# Reading a nanobody interface with the PARN R3H domain

The starting design is a nanobody with no settled seat on its target, the R3H domain of human poly(A)-specific ribonuclease PARN: the modelling cannot place it with confidence.

Target sequence: KKFIDQVVEKIEDLLQSEENKNLDLEPCTGFQRKLIYQTLSWKYPKGIHVETLETEKKERYIVISKVD

Starting nanobody: EVQLVESGGGLVQPGGSLRLSCAASGFTLSDYYMSWVRQAPGKGLEWIGRISPAGGIRYNPSLKSLVTISRDNSKNTLYLQMNSLRAEDTATYYCARNPTKLTGIGYVVIGGMAYWGQGTTVTVSS

The predicted pose of the binder on its target:
């Protein structure tokens, strides 16, 4: 199963759940992050927020959260 | 036994600054997602922000310019720095440990909090 398909599946789970607030992805490559941003901006123009954070070890990861 | 003890609250004038502390015992702070949450009188809970075990910090966008979350893992303590305080920031401030679910590609952070401190009260008044 392709990485981006897994991300979309978990976002659908997030959107359907009252109790789940955020999905914090494991650190991934710059190519993977670019793919995530491109795919999610098209597929979810409203309803989510996507941002990149850094760990204390300077690894970059993506957080997806629900917005009203 | 898991305990969270908030401190550092008090009376402050508008425009002032305050640093709150949350001392954790019974668990290692840096192993868990931790949040700051506040409750103004007569209002519901408002999430302020969260720090992950790896040190990534996420803020409520409406508060991002006013607050800074940090921690000192050697002291097992979480901090909330607040600046440019306004009367509307008057609230009881809590630190809390977030429940999470592990997935194959990351973590889902669940609403609600597993453990809470007793809170520390901040009053912003001229």
């Amino acid at each position: 199963k392709k990485f981006i398909d897994q991300v979309v599946e978990k976002i659908e789970d997030l959107l359907q759940s009252e109790e789940n607030k955020n999905l914090d992805l494991e650190p991934c490559t710059g190519f993977q992050r670019k793919l995530i941003y491109q795919t999610l901006s098209w597929k979810y123009p409203k309803g989510i927020h996507v941002e990149t954070l850094e760990t204390e070890k300077k690894e970059r990861y993506i957080v997806i959260s629900k917005v009203d | 036994e898991v305990q969270l003890v908030e401190s550092g609250g008090g009376l402050v004038q508008p425009g002032g600054s305050l640093r709150l502390s949350c001392a954790a015992s019974g668990f290692t702070l840096s192993d868990y997602y931790m949040s700051w949450v506040r409750q103004a009188p007569g209002k519901g809970l408002e999430w302020i922000g969260r720090i992950s075990p790896a040190g990534g910090i996420r803020y409520n966008p409406s508060l991002k310019s006013l607050v800074t979350i940090s921690r000192d893992n050697s002291k097992n303590t979480l901090y909330l720095q607040m600046n440019s305080l306004r009367a509307e920031d008057t609230a009881t401030y809590y630190c809390a440990r977030n429940p999470t679910k592990l997935t194959g590609i990351g973590y889902v952070v669940i609403g609600g909090m597993a453990y809470w401190g007793q809170g520390t009260t901040v009053t912003v008044s001229s």

Structures and outcomes are computed rather than measured, with each variant judged by how a structure prediction model scores its interface. Numbering runs sequentially along each chain, without an antibody scheme, and every swap is in the binder.

## Candidate 1

Swapping R to L at position 58, in CDR2, gives a design far superior by the score, and it is kept. The nanobody now has a defined pose, with L58 against target strand residues E51, L53 and V63. This largely hydrophobic patch probably suits a compact, nonpolar side chain better than a long, charged one.

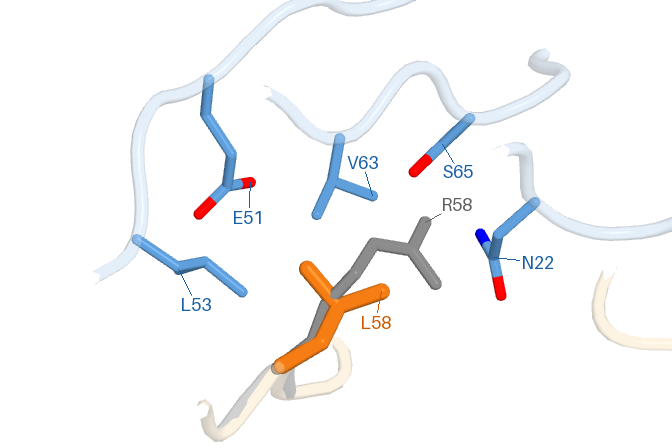
R to L at position 58, old side chain gray and new orange, with target residues including E51, L53 and V63 in blue. Throughout, dashed lines are the polar contacts of just the one model drawn; only those that persist from model to model count as bonds in the text.

## Candidate 2

With I to S at position 110, in CDR3, the candidate is superior and becomes the best design so far. Isoleucine rested against target E19, whereas serine hydrogen-bonds to that residue's backbone, plausibly a better match for a polar loop. Elsewhere, binder I105 reaches target F3, and binder K101 loses a hydrogen bond to target N20.

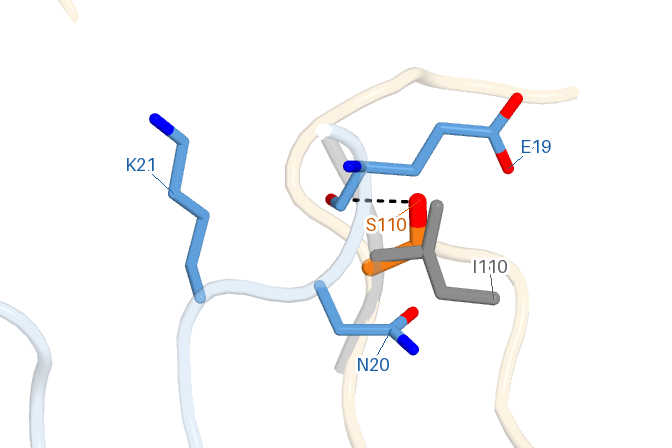
I to S at position 110, with target E19, N20 and K21.

## Candidate 3

Changing I to L at position 105, in CDR3, proves slightly superior and is carried forward. Both isomers lie against target helix residues Q6, V7 and K10 and pair backbones with target E26. Leucine gives up target F3 and L25, and binder T103 leaves target K10, so the contacts do not explain the gain.

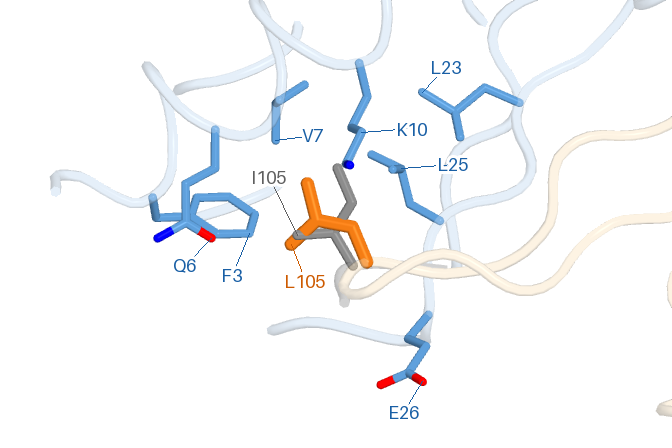
I to L at position 105, with target residues including Q6, V7, K10 and E26.

## Candidate 4

The swap of I to F at position 57, in CDR2, is far inferior by the score and is dropped. Either residue only grazes target L53 and Y61. However, binder L58 loses target L53 and V63, and binder Y33 stops packing against target D24, although binder L105 gains target F3. The larger ring may disturb how CDR2 sits.

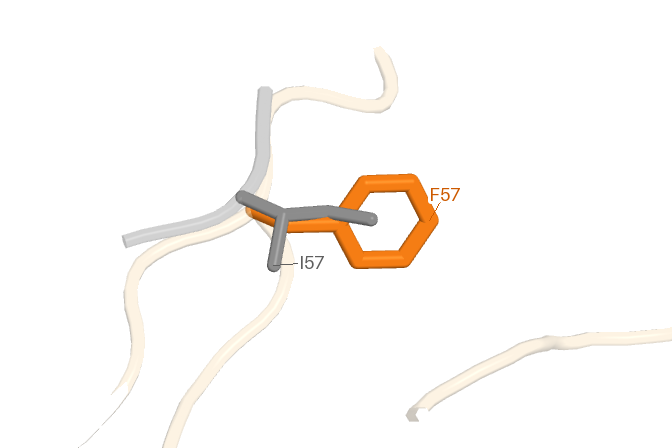
I to F at position 57, with no target residue close enough to draw.

## Candidate 5

Two CDR3 swaps come together, V to L at position 108 and G to R at position 112; the result is superior, and both stay. Valine touched only target N20, while leucine also reaches the hydrophobic L14 and L23. Glycine hardly met target E19, while arginine lies against it and forms salt bridges with target E18 and E19. Binder T103 also regains target K10. This comparison cannot divide the credit.

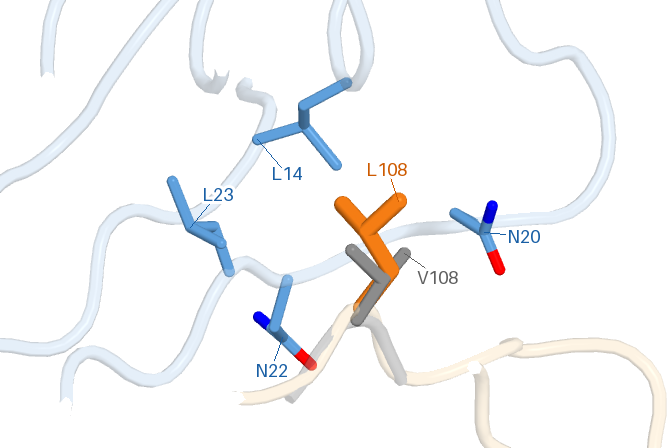
V to L at position 108, with target L14, N20, N22 and L23.

## Candidate 6

Going from L to K at position 102, in CDR3, is slightly superior, making this the best design so far. Neither side chain holds a steady contact with the target, so the interface offers no clear explanation.

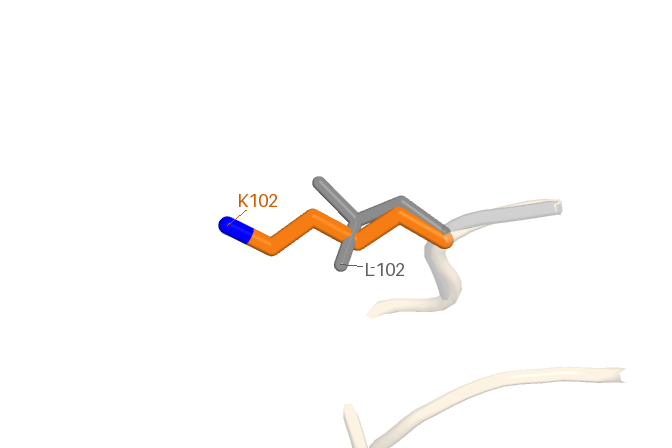
L to K at position 102, with no target residue near enough to show.

## Candidate 7

The score is essentially unmoved by G to E at position 111, in CDR3, so glycine stays. Its backbone hydrogen bond with target E19 gives way to glutamate packing against target K21, while binder R50 gains a hydrogen bond to target N22. These changes may roughly cancel.

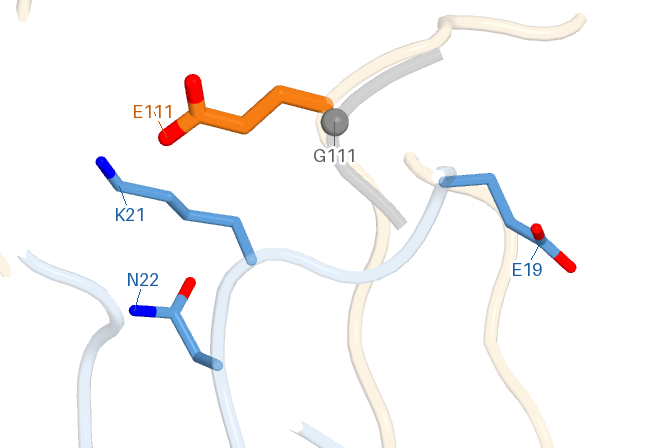
G to E at position 111, with target E19, K21 and N22.

## Candidate 8

A swap of S to N at position 110 is inferior to the best design so far and is set aside. Asparagine touches and hydrogen-bonds to target E19, but serine's bond to the backbone is gone. Packing also lapses between binder L108 and target N20, and between binder R112 and target E19, suggesting that the larger amide unsettles its neighbours.

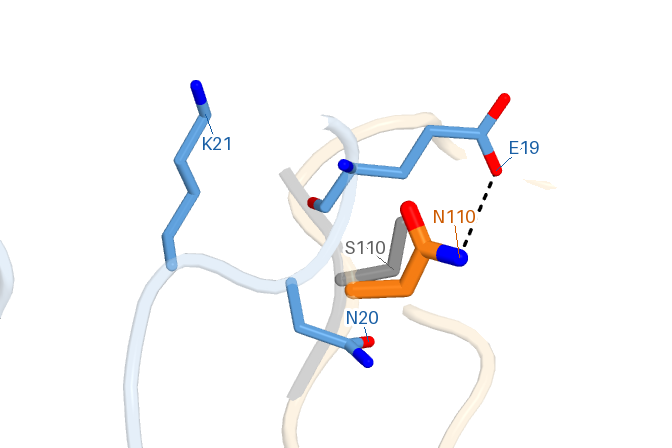
S to N at position 110, with target E19, N20 and K21.

## Candidate 9

With V to Y at position 109, in CDR3, the design is inferior, and valine remains. Backbone bonds to target K21 and N22 survive, and the ring adds packing on N22. But binder T103, L108 and S110 lose their respective contacts with target K10, L14 and the E19 backbone. New hydrogen bonds to target N22, E56 and Y61 apparently do not compensate.

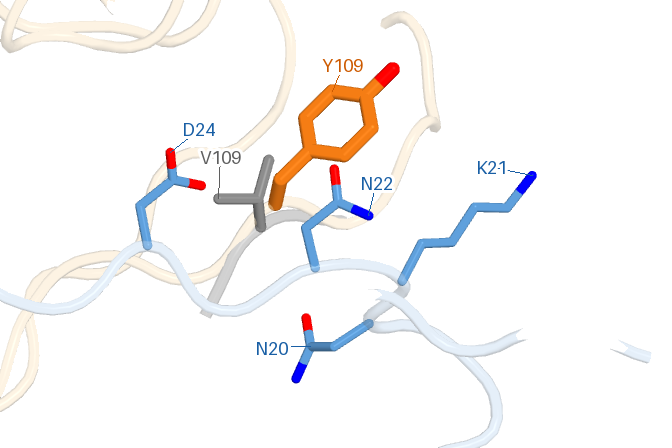
V to Y at position 109, with target N20, K21, N22 and D24.

## Candidate 10

Changing S to T at position 110 is inferior by the score and is not kept. Threonine preserves the hydrogen bond to the target E19 backbone, yet binder R112 stops packing on E19 and binder L58 leaves target E51. The bond alone seems insufficient; the added methyl may be awkward here.

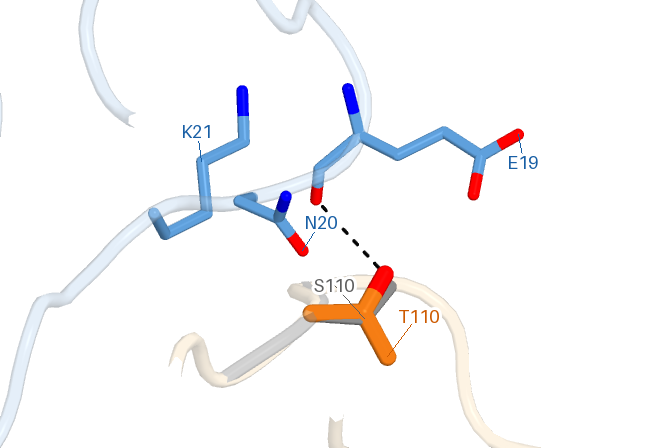
S to T at position 110, with target E19, N20 and K21.

## Candidate 11

The candidate carrying A to R at position 54, in CDR2, scores about level, so alanine is retained. Both residues rest on target T55 and share a backbone hydrogen bond with target E56. Arginine adds a salt bridge to target E26, but a surface charge pair may barely repay the cost of shedding water and ordering a long side chain.

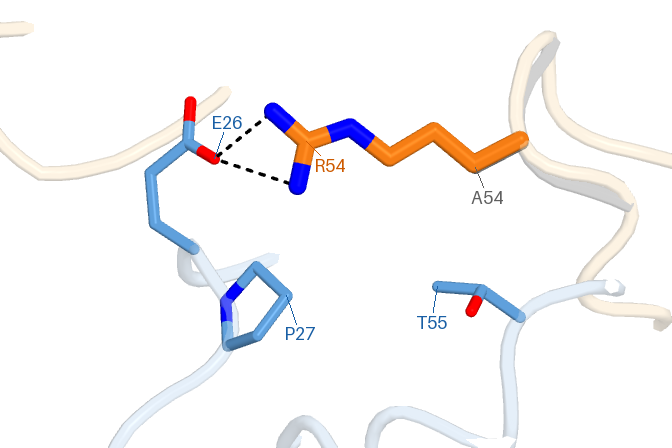
A to R at position 54, with target E26, P27 and T55.

## Candidate 12

Swapping S to V at position 110 gives an inferior design, which is discarded. Valine contacts target E19 but has no hydroxyl to bond with its backbone. As with threonine, binder L58 and R112 lose packing on target E51 and E19 respectively. Binder W47 gains target K21 and binder K101 forms a salt bridge with target E19, apparently too little in return.

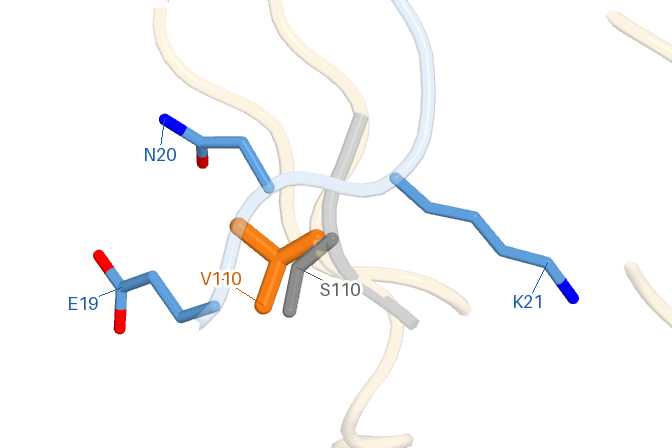
S to V at position 110, with target E19, N20 and K21.

## Candidate 13

Little changes in the score with Y to H at position 107, in CDR3, and tyrosine stays. Both pair with target D24 through the backbone, which may explain the tolerance. Binder L58 loses target E51, while binder K64 forms a salt bridge with it and binder S52 hydrogen-bonds to target Y61.

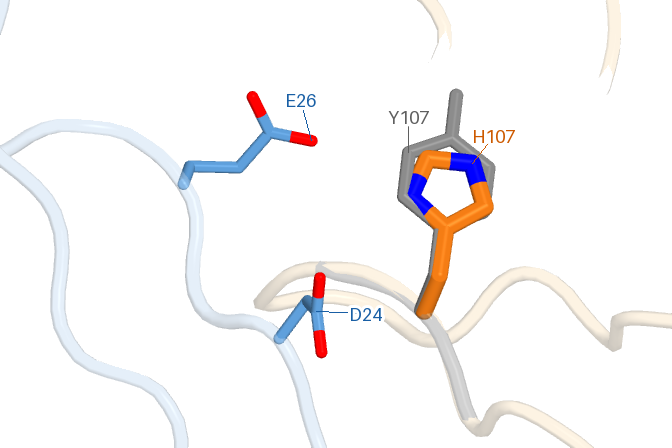
Y to H at position 107, with target D24 and E26.

## Candidate 14

Restoring the starting residue, S to I at position 110, is slightly inferior, so serine holds. Packing on target E19 and N20 replaces the hydrogen bond to the backbone. The surrounding shifts resemble those with valine, plus a salt bridge from binder K64 to target E51. The extra contacts may soften the loss.

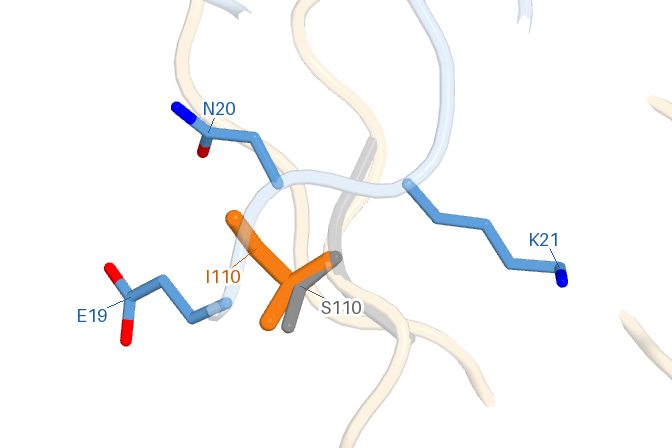
S to I at position 110, with target E19, N20 and K21.

## Candidate 15

By the score, G to K at position 106, in CDR3, is far inferior, and it is rejected. Glycine skims target D24, L25 and E26; with lysine, the nanobody can no longer be placed reliably. Both neighbouring binder residues pair backbones with the target, so there is probably little room between them for a long side chain.

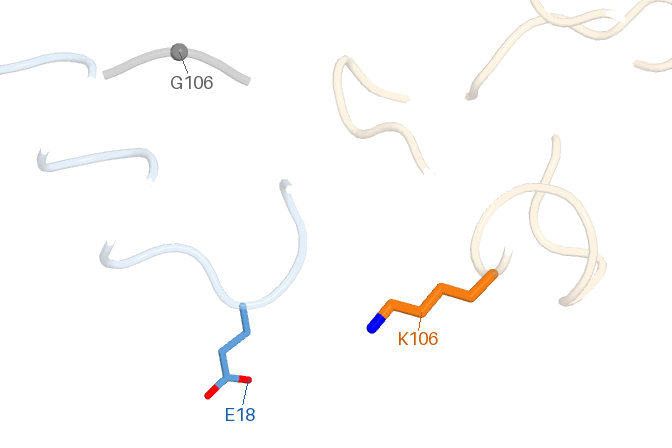
G to K at position 106, with the old binder laid onto the new pose and target E18 drawn.

## Candidate 16

The swap of V to T at position 109 comes out far inferior and is dropped. Threonine keeps the backbone bonds to target K21 and N22 and adds packing on N22, but CDR2 rearranges. Binder A54 loses target T55 and E56, and binder L58 loses target E51; binder I51 and G55 now engage target E56, and binder G56 bonds to target Y61. Why exchanging a methyl for a hydroxyl does so much is unclear from the local contacts.

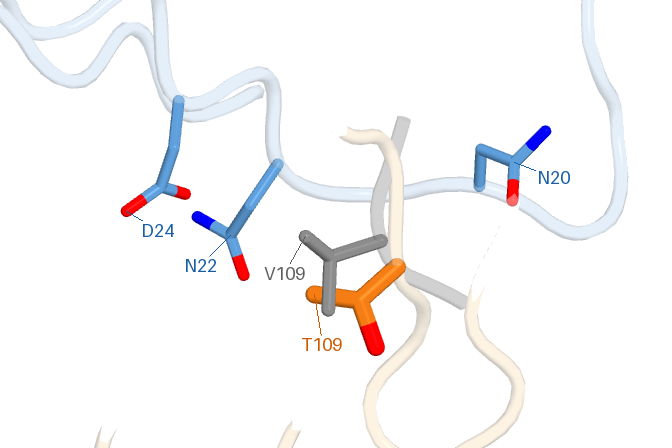
V to T at position 109, with target N20, N22 and D24.

## Candidate 17

With G to S at position 56, in CDR2, the candidate is inferior, and glycine is kept. Glycine only brushes target L53, E54, T55 and Y61, whereas serine packs against L53 and Y61 and hydrogen-bonds to the latter. Added contacts do not explain a decline; perhaps the turn needs glycine's backbone freedom.

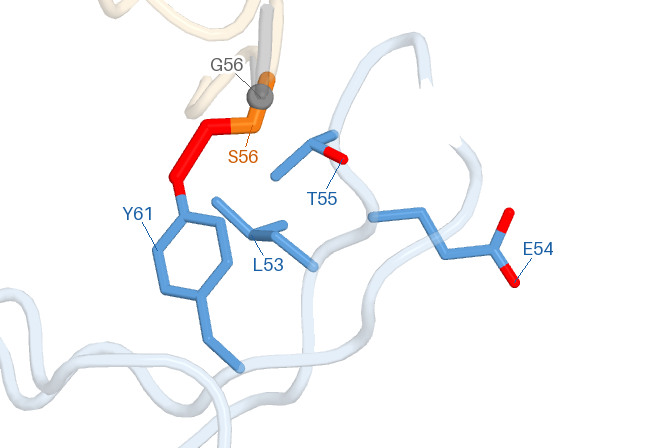
G to S at position 56, with target L53, E54, T55 and Y61.

## Candidate 18

Changing R to N at position 112 leaves the score about even, and arginine remains. In the best design so far, arginine leans on target E19 without its earlier salt bridges, and asparagine scarcely reaches that residue. This hints that binder L108 mattered more in candidate 5, though that swap is never tested alone.

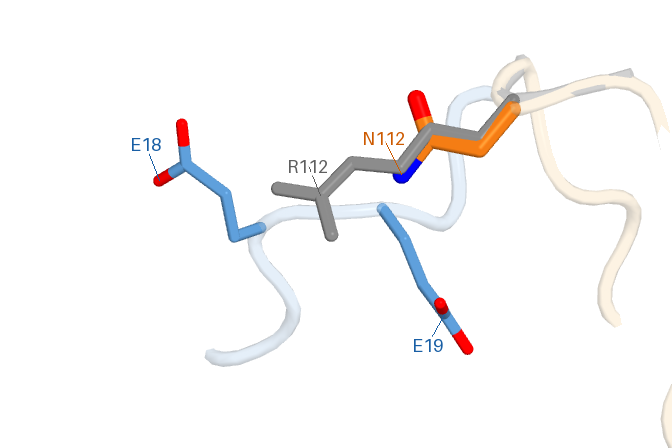
R to N at position 112, with target E18 and E19.

## The resulting design

The overall best is candidate 6, far superior to the start by the score and with a confidently predicted interface. It carries L58, K102, L105, L108, S110 and R112.

Its sequence: EVQLVESGGGLVQPGGSLRLSCAASGFTLSDYYMSWVRQAPGKGLEWIGRISPAGGILYNPSLKSLVTISRDNSKNTLYLQMNSLRAEDTATYYCARNPTKKTGLGYLVSGRMAYWGQGTTVTVSS

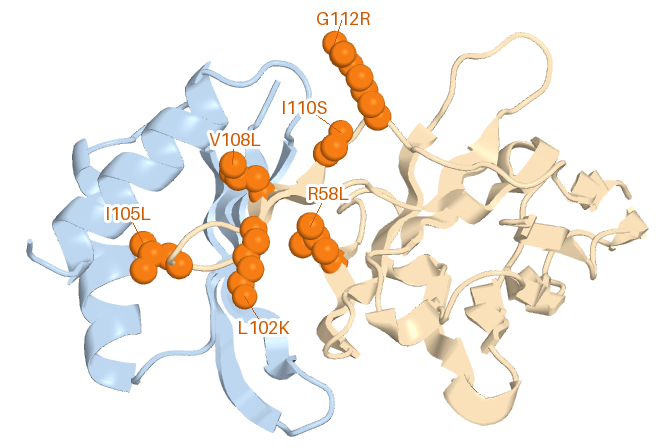
The whole final complex, target pale blue and binder pale orange, with side chains that differ from the start as orange spheres.

## What this target wants

The predictions favor a CDR3 that follows the target backbone, with binder positions 105, 107, 109 and 111 making main-chain hydrogen bonds along target E19 to E26. Leucines supply much of the packing: binder L105 on target Q6 and V7, binder L108 on target L14, N20 and L23, and, with the largest predicted gain, binder L58 on target E51, L53 and V63. Around them, binder Y33 and R50 engage target D24, and binder A54 and R71 hold target E56.

At binder position 110 the predictions prefer serine, small and able to bond with the target E19 backbone, to every alternative tried. They also favor keeping glycine at binder positions 56 and 106, isoleucine at 57 and valine at 109, while the alternatives H107, E111, N112 and R54 make little difference. What they penalize most is added bulk at 57 or 106 and a polar threonine at 109.